Researcher: The target is the exodeoxyribonuclease VII small subunit from Actinomycetota: MSDEEQIGYAEAMRELEEILDALEDDDLDVDVLAAKVERASALIQLCRDRIGNARIQVEKVVASLDEPTEGVDTLFDDGDE

The starting minibinder is: SLIKKATRAAKPLIRKAAKTGSPEVTVDVAELAINLVKEVLELPGTISEEEVDAIIAKYEAEADKIIAEANN

A model of the two together, with the target as the first chain:
């Protein structure tokens, strides 16, 4: 749940670029090529997940902008009664 | 090899998509780029360079369409 599961979009794209660099190498065995392509597909799915999470966070921020910033100013308001 | 050729065609597509500033477009094109390589990888070893060129052109056209739609 922490850093181990959180390969961010930028990190995933960097690894994807590294995979593409490796695929340009003529020395790769077919099994290695297939494994790298599968990893690249997984990285693409990770990127999609991270983009979806970012969209959700933006929606939360936008929703909070429609509400007054009341938590800070009224934090110790003893307004009951 | 033909995989190298496909991979060399794939990388510029991703960079072109990244210039749109849209992570979604970039990832969509990156998926096309990987599918291009995957399709070439699955070909029998007797496939001609001309046939690989046709596959590359197909994926380039699809990527350009996605990028063009993003620029609208």
């Amino acid at each position: 749940m922490s850093d181990e599961e959180q390969i961010g979009y930028a990190e995933a794209m960097r690894e994807l670029e590294e995979i593409l660099d490796a695929l340009e190498d003529d020395d790769l065995d077919v099994d290695v090529l297939a494994a790298k392509v599968e990893r690249a597909s997984a990285l693409i799915q990770l990127c999609r997940d991270r983009i979806g999470n970012a969209r959700i966070q933006v929606e939360k921020v936008v929703a909070s902008l429609d509400e007054p910033t009341e938590g800070v100013d009224t934090l110790f308001d003893d307004g009951d009664e | 090899s033909l995989i190298k050729k496909a991979t060399r065609a794939a990388k510029p597509l991703i960079r072109k998509a990244a210039k749109t500033g849209s992570p979604e477009v970039t990832v969509d094109v990156a998926e096309l780029a990987i599918n291009l390589v995957k399709e070439v990888l699955e070909l029998p070893g007797t496939i001609s360079e001309e046939e690989v060129d046709a596959i590359i052109a197909k994926y380039e056209a699809e990527a350009d369409k996605i990028i063009a739609e993003a620029n609208n």

Modeller: All structures and outcomes here are computed predictions, with no laboratory measurement behind them.

Researcher: Does the I55K+K58E candidate bind more tightly than the starting design?

Modeller: No, predicted binding is essentially unchanged. Both positions lie on the binder's third helix and have no stable target contact before or after. The starting design remains the parent sequence.

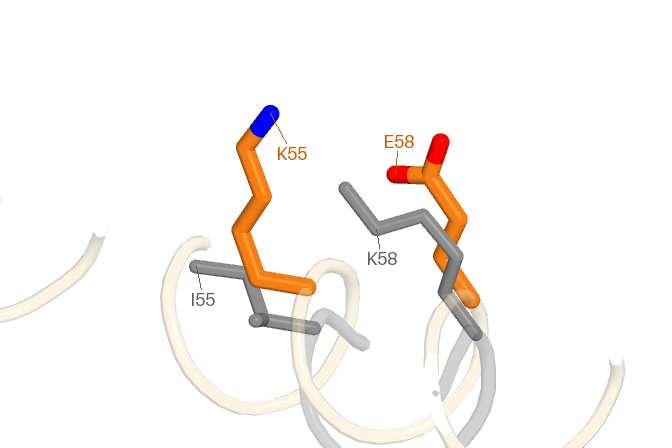
I55K+K58E, with old side chains gray and new ones orange; target residues, blue in close-ups, are too distant to appear here. Each close-up shows one of several predicted models, with close polar atoms joined by dashes; the text follows the consensus of the predictions, so the two can differ.

Researcher: Would I regret ordering K4R+R15V?

Modeller: Not really; modelled binding is about the same, and the parent stays. On helix 1, R4 keeps lysine's contacts with target E24 and D26 and adds a salt bridge to D26. R15V removes only a marginal contact with target E17.

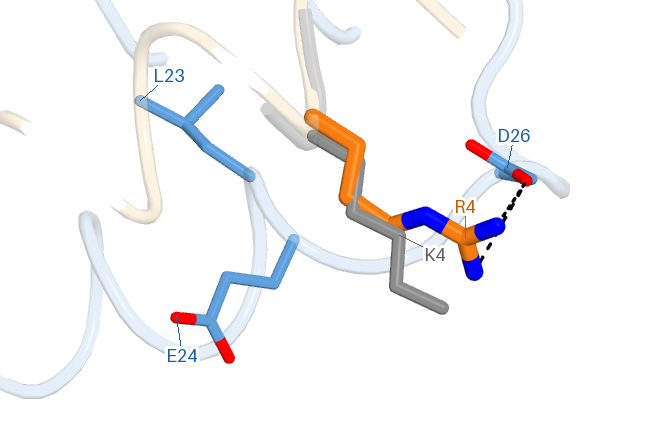
K4R beside target L23, E24 and D26.

Researcher: Would P23F+E24I+I34W make binding worse or better?

Modeller: Worse, by prediction, so these helix 2 substitutions are dropped. F23 sits against target Y9 and I51 as proline does, but I24 cannot keep glutamate's salt bridge to target R55. W34 trades target L16 for a broader surface including L20, L23 and V37, while binder I3 leaves target L33. The lost charge or added bulk could be responsible.

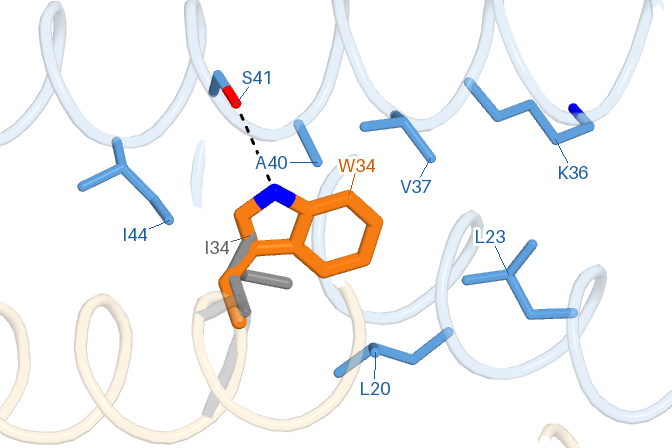
I34W, with the old binder overlaid on the new pose, near target L20, L23, V37, A40, S41 and I44.

Researcher: Would T26F+V27E disrupt binding?

Modeller: Yes, predicted binding is severely disrupted, and the parent stays. F26 meets target M13 more fully than threonine does. However, V27 nestles among target Y9, C47, R48 and I51, whereas E27 only grazes R48, and binder P23 loses target Y9 and I51. A carboxylate probably suits this largely nonpolar patch poorly.

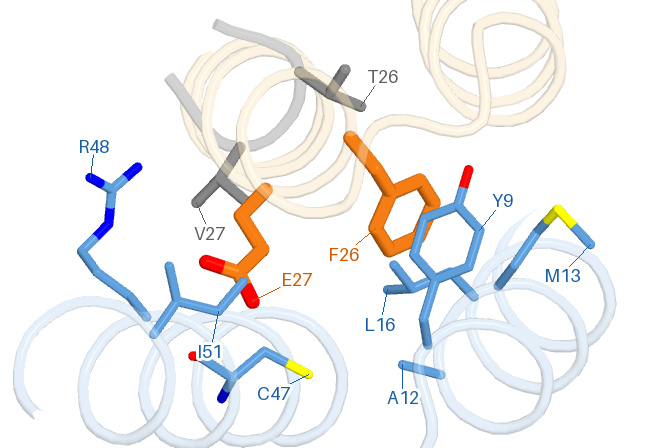
T26F+V27E among target Y9, M13, C47, R48 and I51.

Researcher: Rate A18K+V27T: helps, hurts, or neutral?

Modeller: It helps predicted binding, and this candidate becomes the parent sequence. Where alanine has no lasting contact, K18 on helix 1 forms a salt bridge with target E17. T27 keeps only target C47 and R48, but binder T26 and A30 gain target M13, and binder I34 gains target L20. Either the charge pair or the adjusted helix 2 packing could explain the gain.

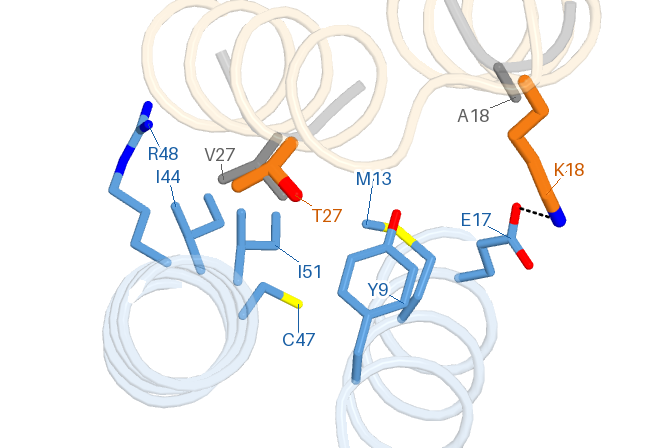
A18K+V27T with target Y9, M13, E17, C47, R48 and I51.

Researcher: Is R8P+K11Y an improvement or a regression?

Modeller: A predicted regression, so it is set aside. K11 bridges to target D21 and E24 and lies against L20; tyrosine merely brushes them. P8 loses most of arginine's contact with target E24, and proline may also distort helix 1.

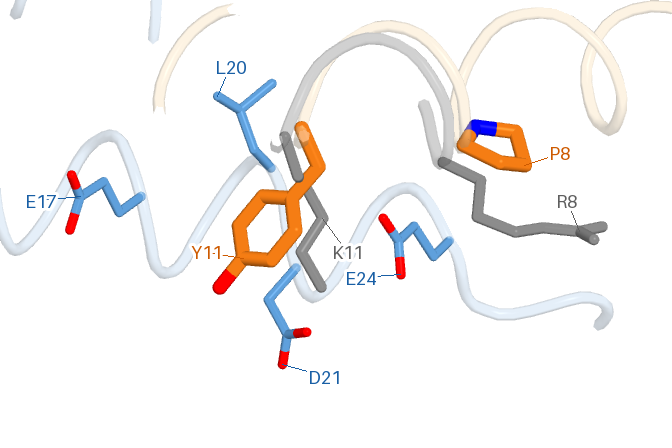
R8P+K11Y facing target E17, L20, D21 and E24.

Researcher: Does D28Y+A30Y bind more tightly than the parent sequence?

Modeller: No, computed binding is essentially unchanged, and neither substitution is kept. Y28 gives up aspartate's salt bridge to target R48. Y30 extends alanine's contact with target M13 to L16, L20 and I44, but binder I34 loses target L16 and L20. Gains and losses may cancel.

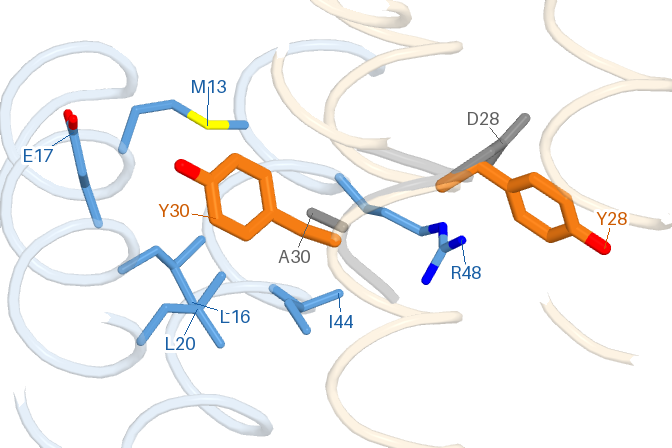
D28Y+A30Y near target M13, L16, L20, I44 and R48.

Researcher: Is I3F+I34L+K38I an order I'd regret?

Modeller: No, it improves predicted binding and becomes the parent sequence. F3 retains the contact with target L33. L34 keeps target A40 and I44, exchanging L16 and L20 for S41. I38 replaces a charged side chain against target V37 with a hydrophobic one. Better nonpolar matching is plausible, though no single substitution can take the credit.

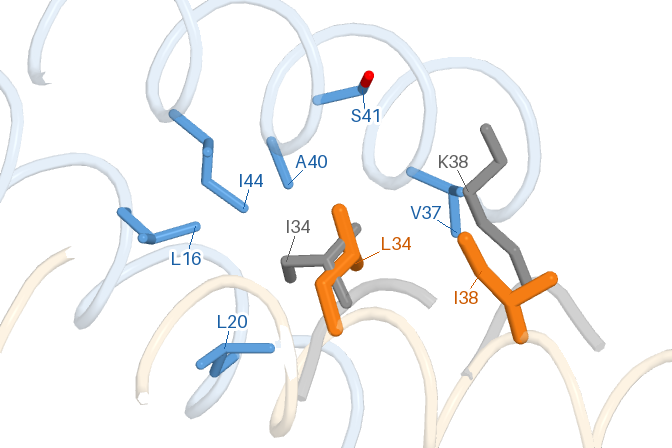
I34L+K38I alongside target L16, L20, V37, A40, S41 and I44.

Researcher: Hypothetically, would T7V+P12S make this binder worse or better?

Modeller: Better, according to the prediction, and both join the parent sequence. Valine replaces threonine's hydroxyl with a methyl and adds target L20 to its contacts with L23 and E24, a reasonable fit beside two leucines. Salt bridges also appear from binder K4 to target D27, and from binder R8 and K11 to target E24. Position 12 stays off the interface, but removing proline may steady helix 1.

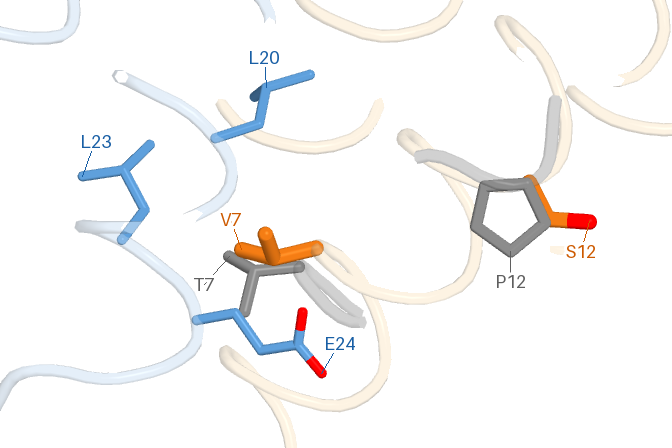
T7V+P12S with target L20, L23 and E24.

Researcher: Would E24Y+T27Y disturb binding to the target?

Modeller: Yes, modelled binding falls sharply, so the parent stands. Y24 exchanges the salt bridge to target R55 for contact with I51. Y27 also reaches target I51 while leaving C47, and binder P23 loses its hold on I51. The rings may crowd this end of helix 2.

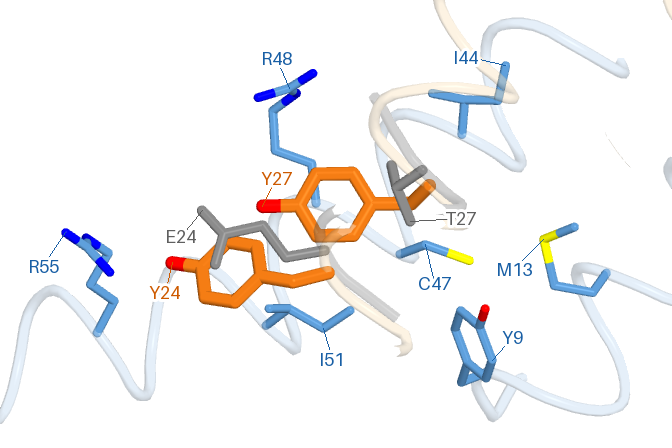
E24Y+T27Y near target Y9, C47, R48, I51 and R55.

Researcher: Does T27V+P44R+A68E help, hurt, or make no difference?

Modeller: It hurts predicted binding and is dropped. V27 regains target Y9 and I51, but binder P23 loses a backbone hydrogen bond to that tyrosine. Loop residue R44 newly skims target V30, and position 68 on helix 3 remains out of contact. Valine is the likeliest cause, though it is not isolated.

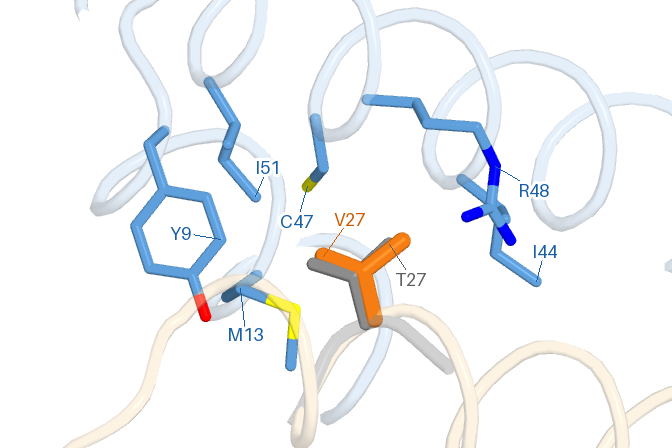
T27V among target Y9, C47, R48 and I51.

Researcher: Is T27V+L34I an improvement or a regression over the parent?

Modeller: A regression in the prediction, so neither reversion is kept. V27 again adds target Y9 and I51, I34 swaps target S41 for L16, and binder R8 loses its bridge to target E24. Two setbacks sharing T27V suggest that threonine suits this site better, although valine's broader contacts don't explain why.

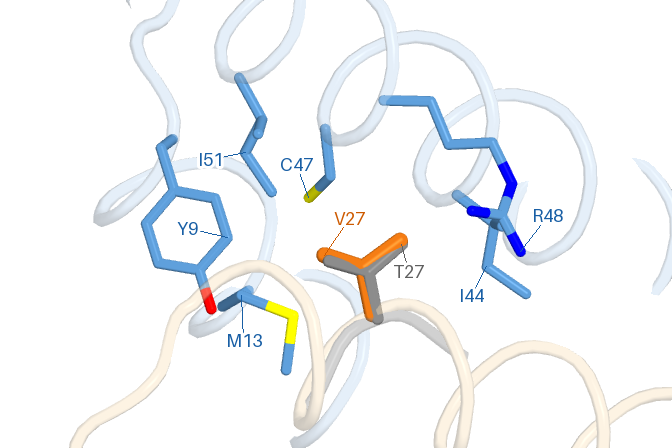
T27V with target Y9, M13, I44, C47, R48 and I51.

Researcher: Does A30L+E31Y bind the target more tightly?

Modeller: No; predicted binding is far weaker, and the parent stays. L30 adds target M13 and L16 to alanine's contact with I44. Y31 still meets target I44 and R48, but without glutamate's salt bridge. Binder E24 and D28 lose their bridges to target R55 and R48 too, suggesting that the larger side chains unsettle helix 2.

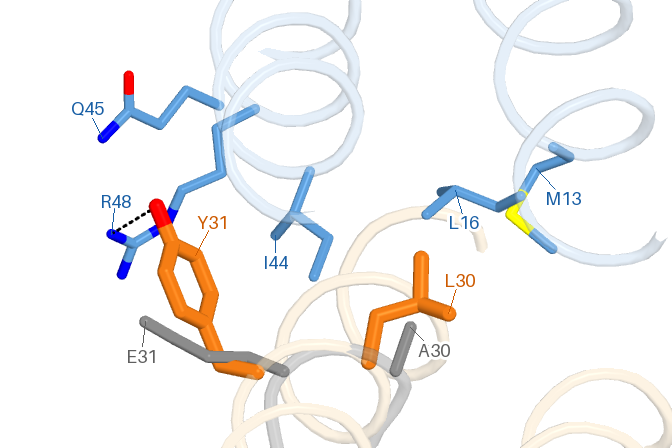
A30L+E31Y beside target M13, L16, I44, Q45 and R48.

Researcher: Binding-wise, would I regret K11M+E31H?

Modeller: Probably; binding is expected to worsen, so it is not carried forward. M11 keeps target L20 and reaches E17, but forfeits lysine's bridges to D21 and E24. H31 replaces the salt bridge to target R48 with a hydrogen bond. As with K11Y, removing positive charge from that acidic patch may be costly.

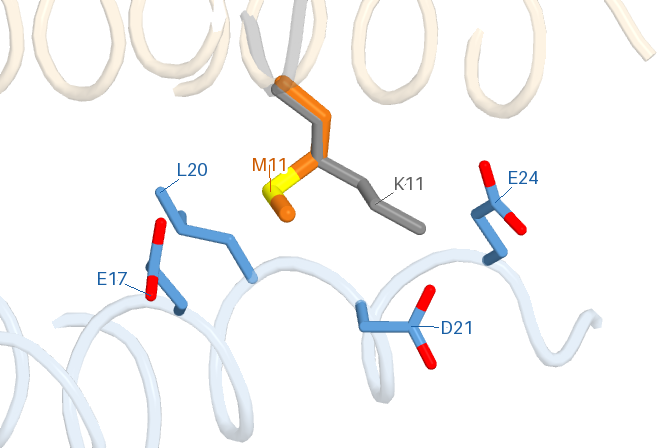
K11M facing target E17, L20, D21 and E24.

Researcher: Would F3Y+E31S+L34W leave binding better or worse?

Modeller: Worse, as modelled, and the parent is retained. F3 rests on target L23 and L33, whereas Y3 scarcely reaches L23. S31 loses target I44 and holds R48 by a hydrogen bond in place of the salt bridge. W34 adds target L20, L23 and V37 and hydrogen-bonds to S41, yet its wider reach again comes in a poorer candidate.

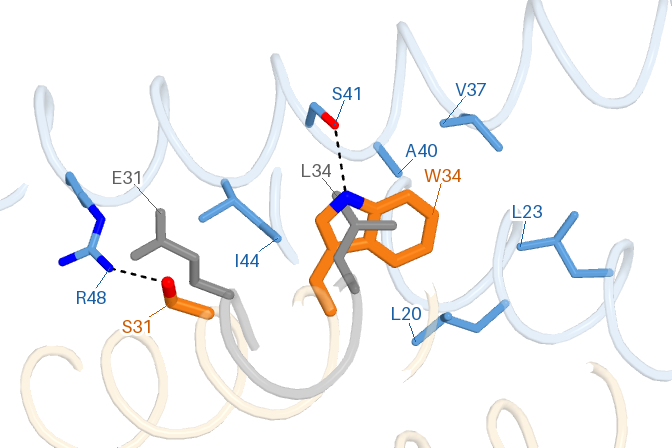
E31S+L34W among target L20, L23, V37, A40, S41, I44 and R48.

Researcher: Would K4H+E24Y+T26I disrupt binding?

Modeller: Yes, predicted binding suffers badly, so the parent stays. H4 loses lysine's bridge to target D27, though it hydrogen-bonds to the backbone of target E24. I26 meets target M13 as threonine does. Binder Y24 again trades target R55 for I51, strengthening the suspicion that the R55 bridge matters.

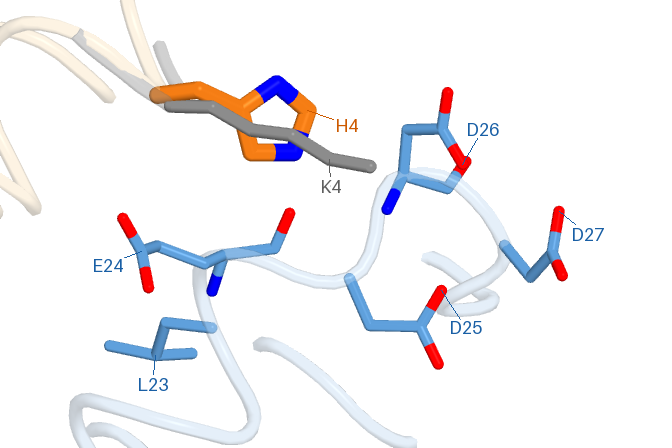
K4H beside target L23, E24, D25, D26 and D27.

Researcher: How does T27I+L41V rate: helpful, harmful, or neutral?

Modeller: Very harmful to computed binding, and it is discarded. I27 keeps target C47 and R48 and adds I51, while the shorter V41 still touches target L33. These contacts don't account for such a large drop.

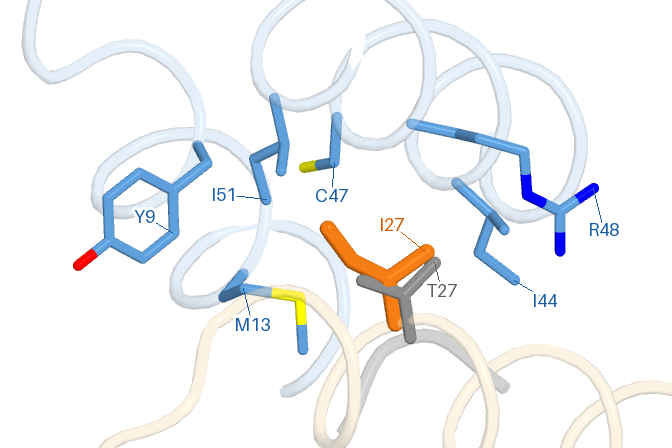
T27I near target Y9, C47, R48 and I51.

Researcher: Is E24G+L34K+I38T an improvement or a regression?

Modeller: A large predicted regression, leaving the parent in place. G24 loses the bridge to target R55, K34 loses target A40 and brings charge beside I44, and T38 keeps little of isoleucine's contact with target V37. All three could weaken the grip of helix 2.

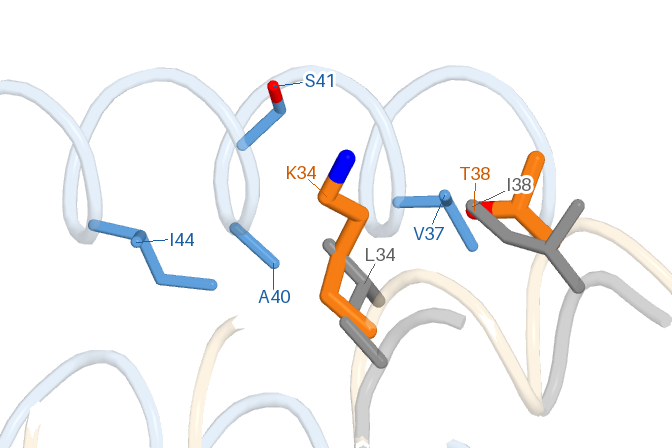
L34K+I38T alongside target V37, A40, S41 and I44.

Researcher: Does K4R+E31Q+L41I bind more tightly than the parent sequence?

Modeller: No, predicted binding is about level, so the parent stays. R4, Q31 and I41 preserve packing against target E24, I44 and L33, respectively. The bridges from position 4 to target D27 and from position 31 to target R48 disappear, so neither seems essential. Lost charge alone therefore probably doesn't explain the earlier setbacks involving position 31.

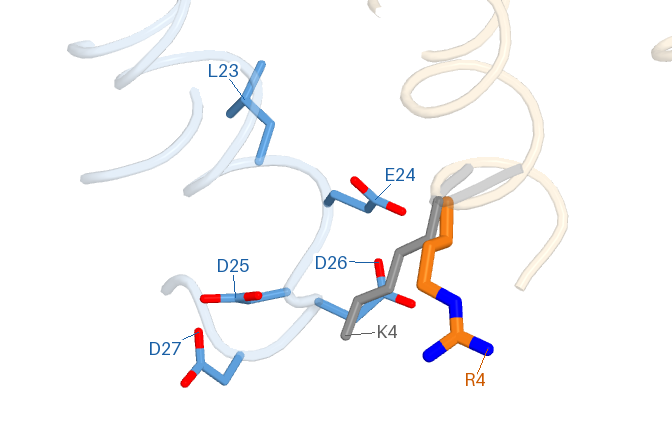
K4R with target L23, E24, D25, D26 and D27.

Researcher: Which design is best overall?

Modeller: The one carrying I3F+T7V+P12S+A18K+V27T+I34L+K38I. It is predicted to bind far better than the start, with a confidently modelled interface.

Its sequence is: SLFKKAVRAAKSLIRKAKKTGSPEVTTDVAELALNLVIEVLELPGTISEEEVDAIIAKYEAEADKIIAEANN

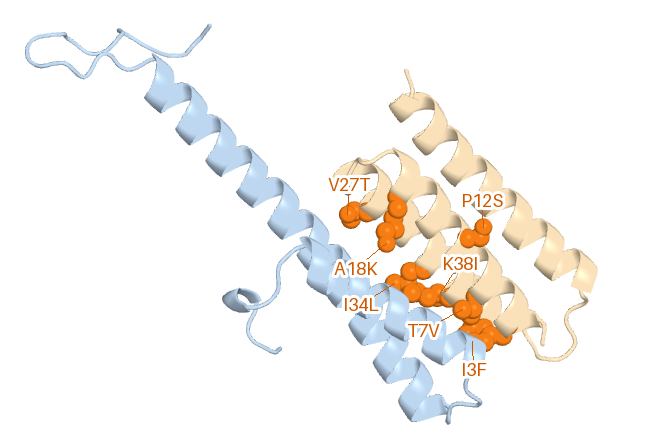
The whole final complex, with the target pale blue, the binder pale orange and side chains that differ from the start as orange spheres.

Researcher: What does this target want from a binder?

Modeller: The predictions favor two helices with hydrophobic contacts flanked by complementary charges, though individual preferences are inferred from combined substitutions. On binder helix 1, they favor nonpolar F3 and V7 over target L20, L23 and L33, with positive residues at 4, 8, 11 and 18 facing target E17, D21, E24 and D27.

On helix 2, they favor P23 against target Y9 and I51, small, polar T27 beside target C47 and R48, and glutamate at 24 paired with target R55. Aliphatic residues at 34, 38 and 41 cover the target stripe from I44 through V37 to L33. Binder D28 and E31 pair with target R48, but each bridge can be lost in a candidate that performs on par.

The predictions disfavor every candidate that replaces binder E24 or K11, exchanges T27 for valine, isoleucine or tyrosine, puts glutamate at 27, or puts tryptophan or lysine at 34. They favor a compact fit with matched charges over bulk that simply touches more of the target.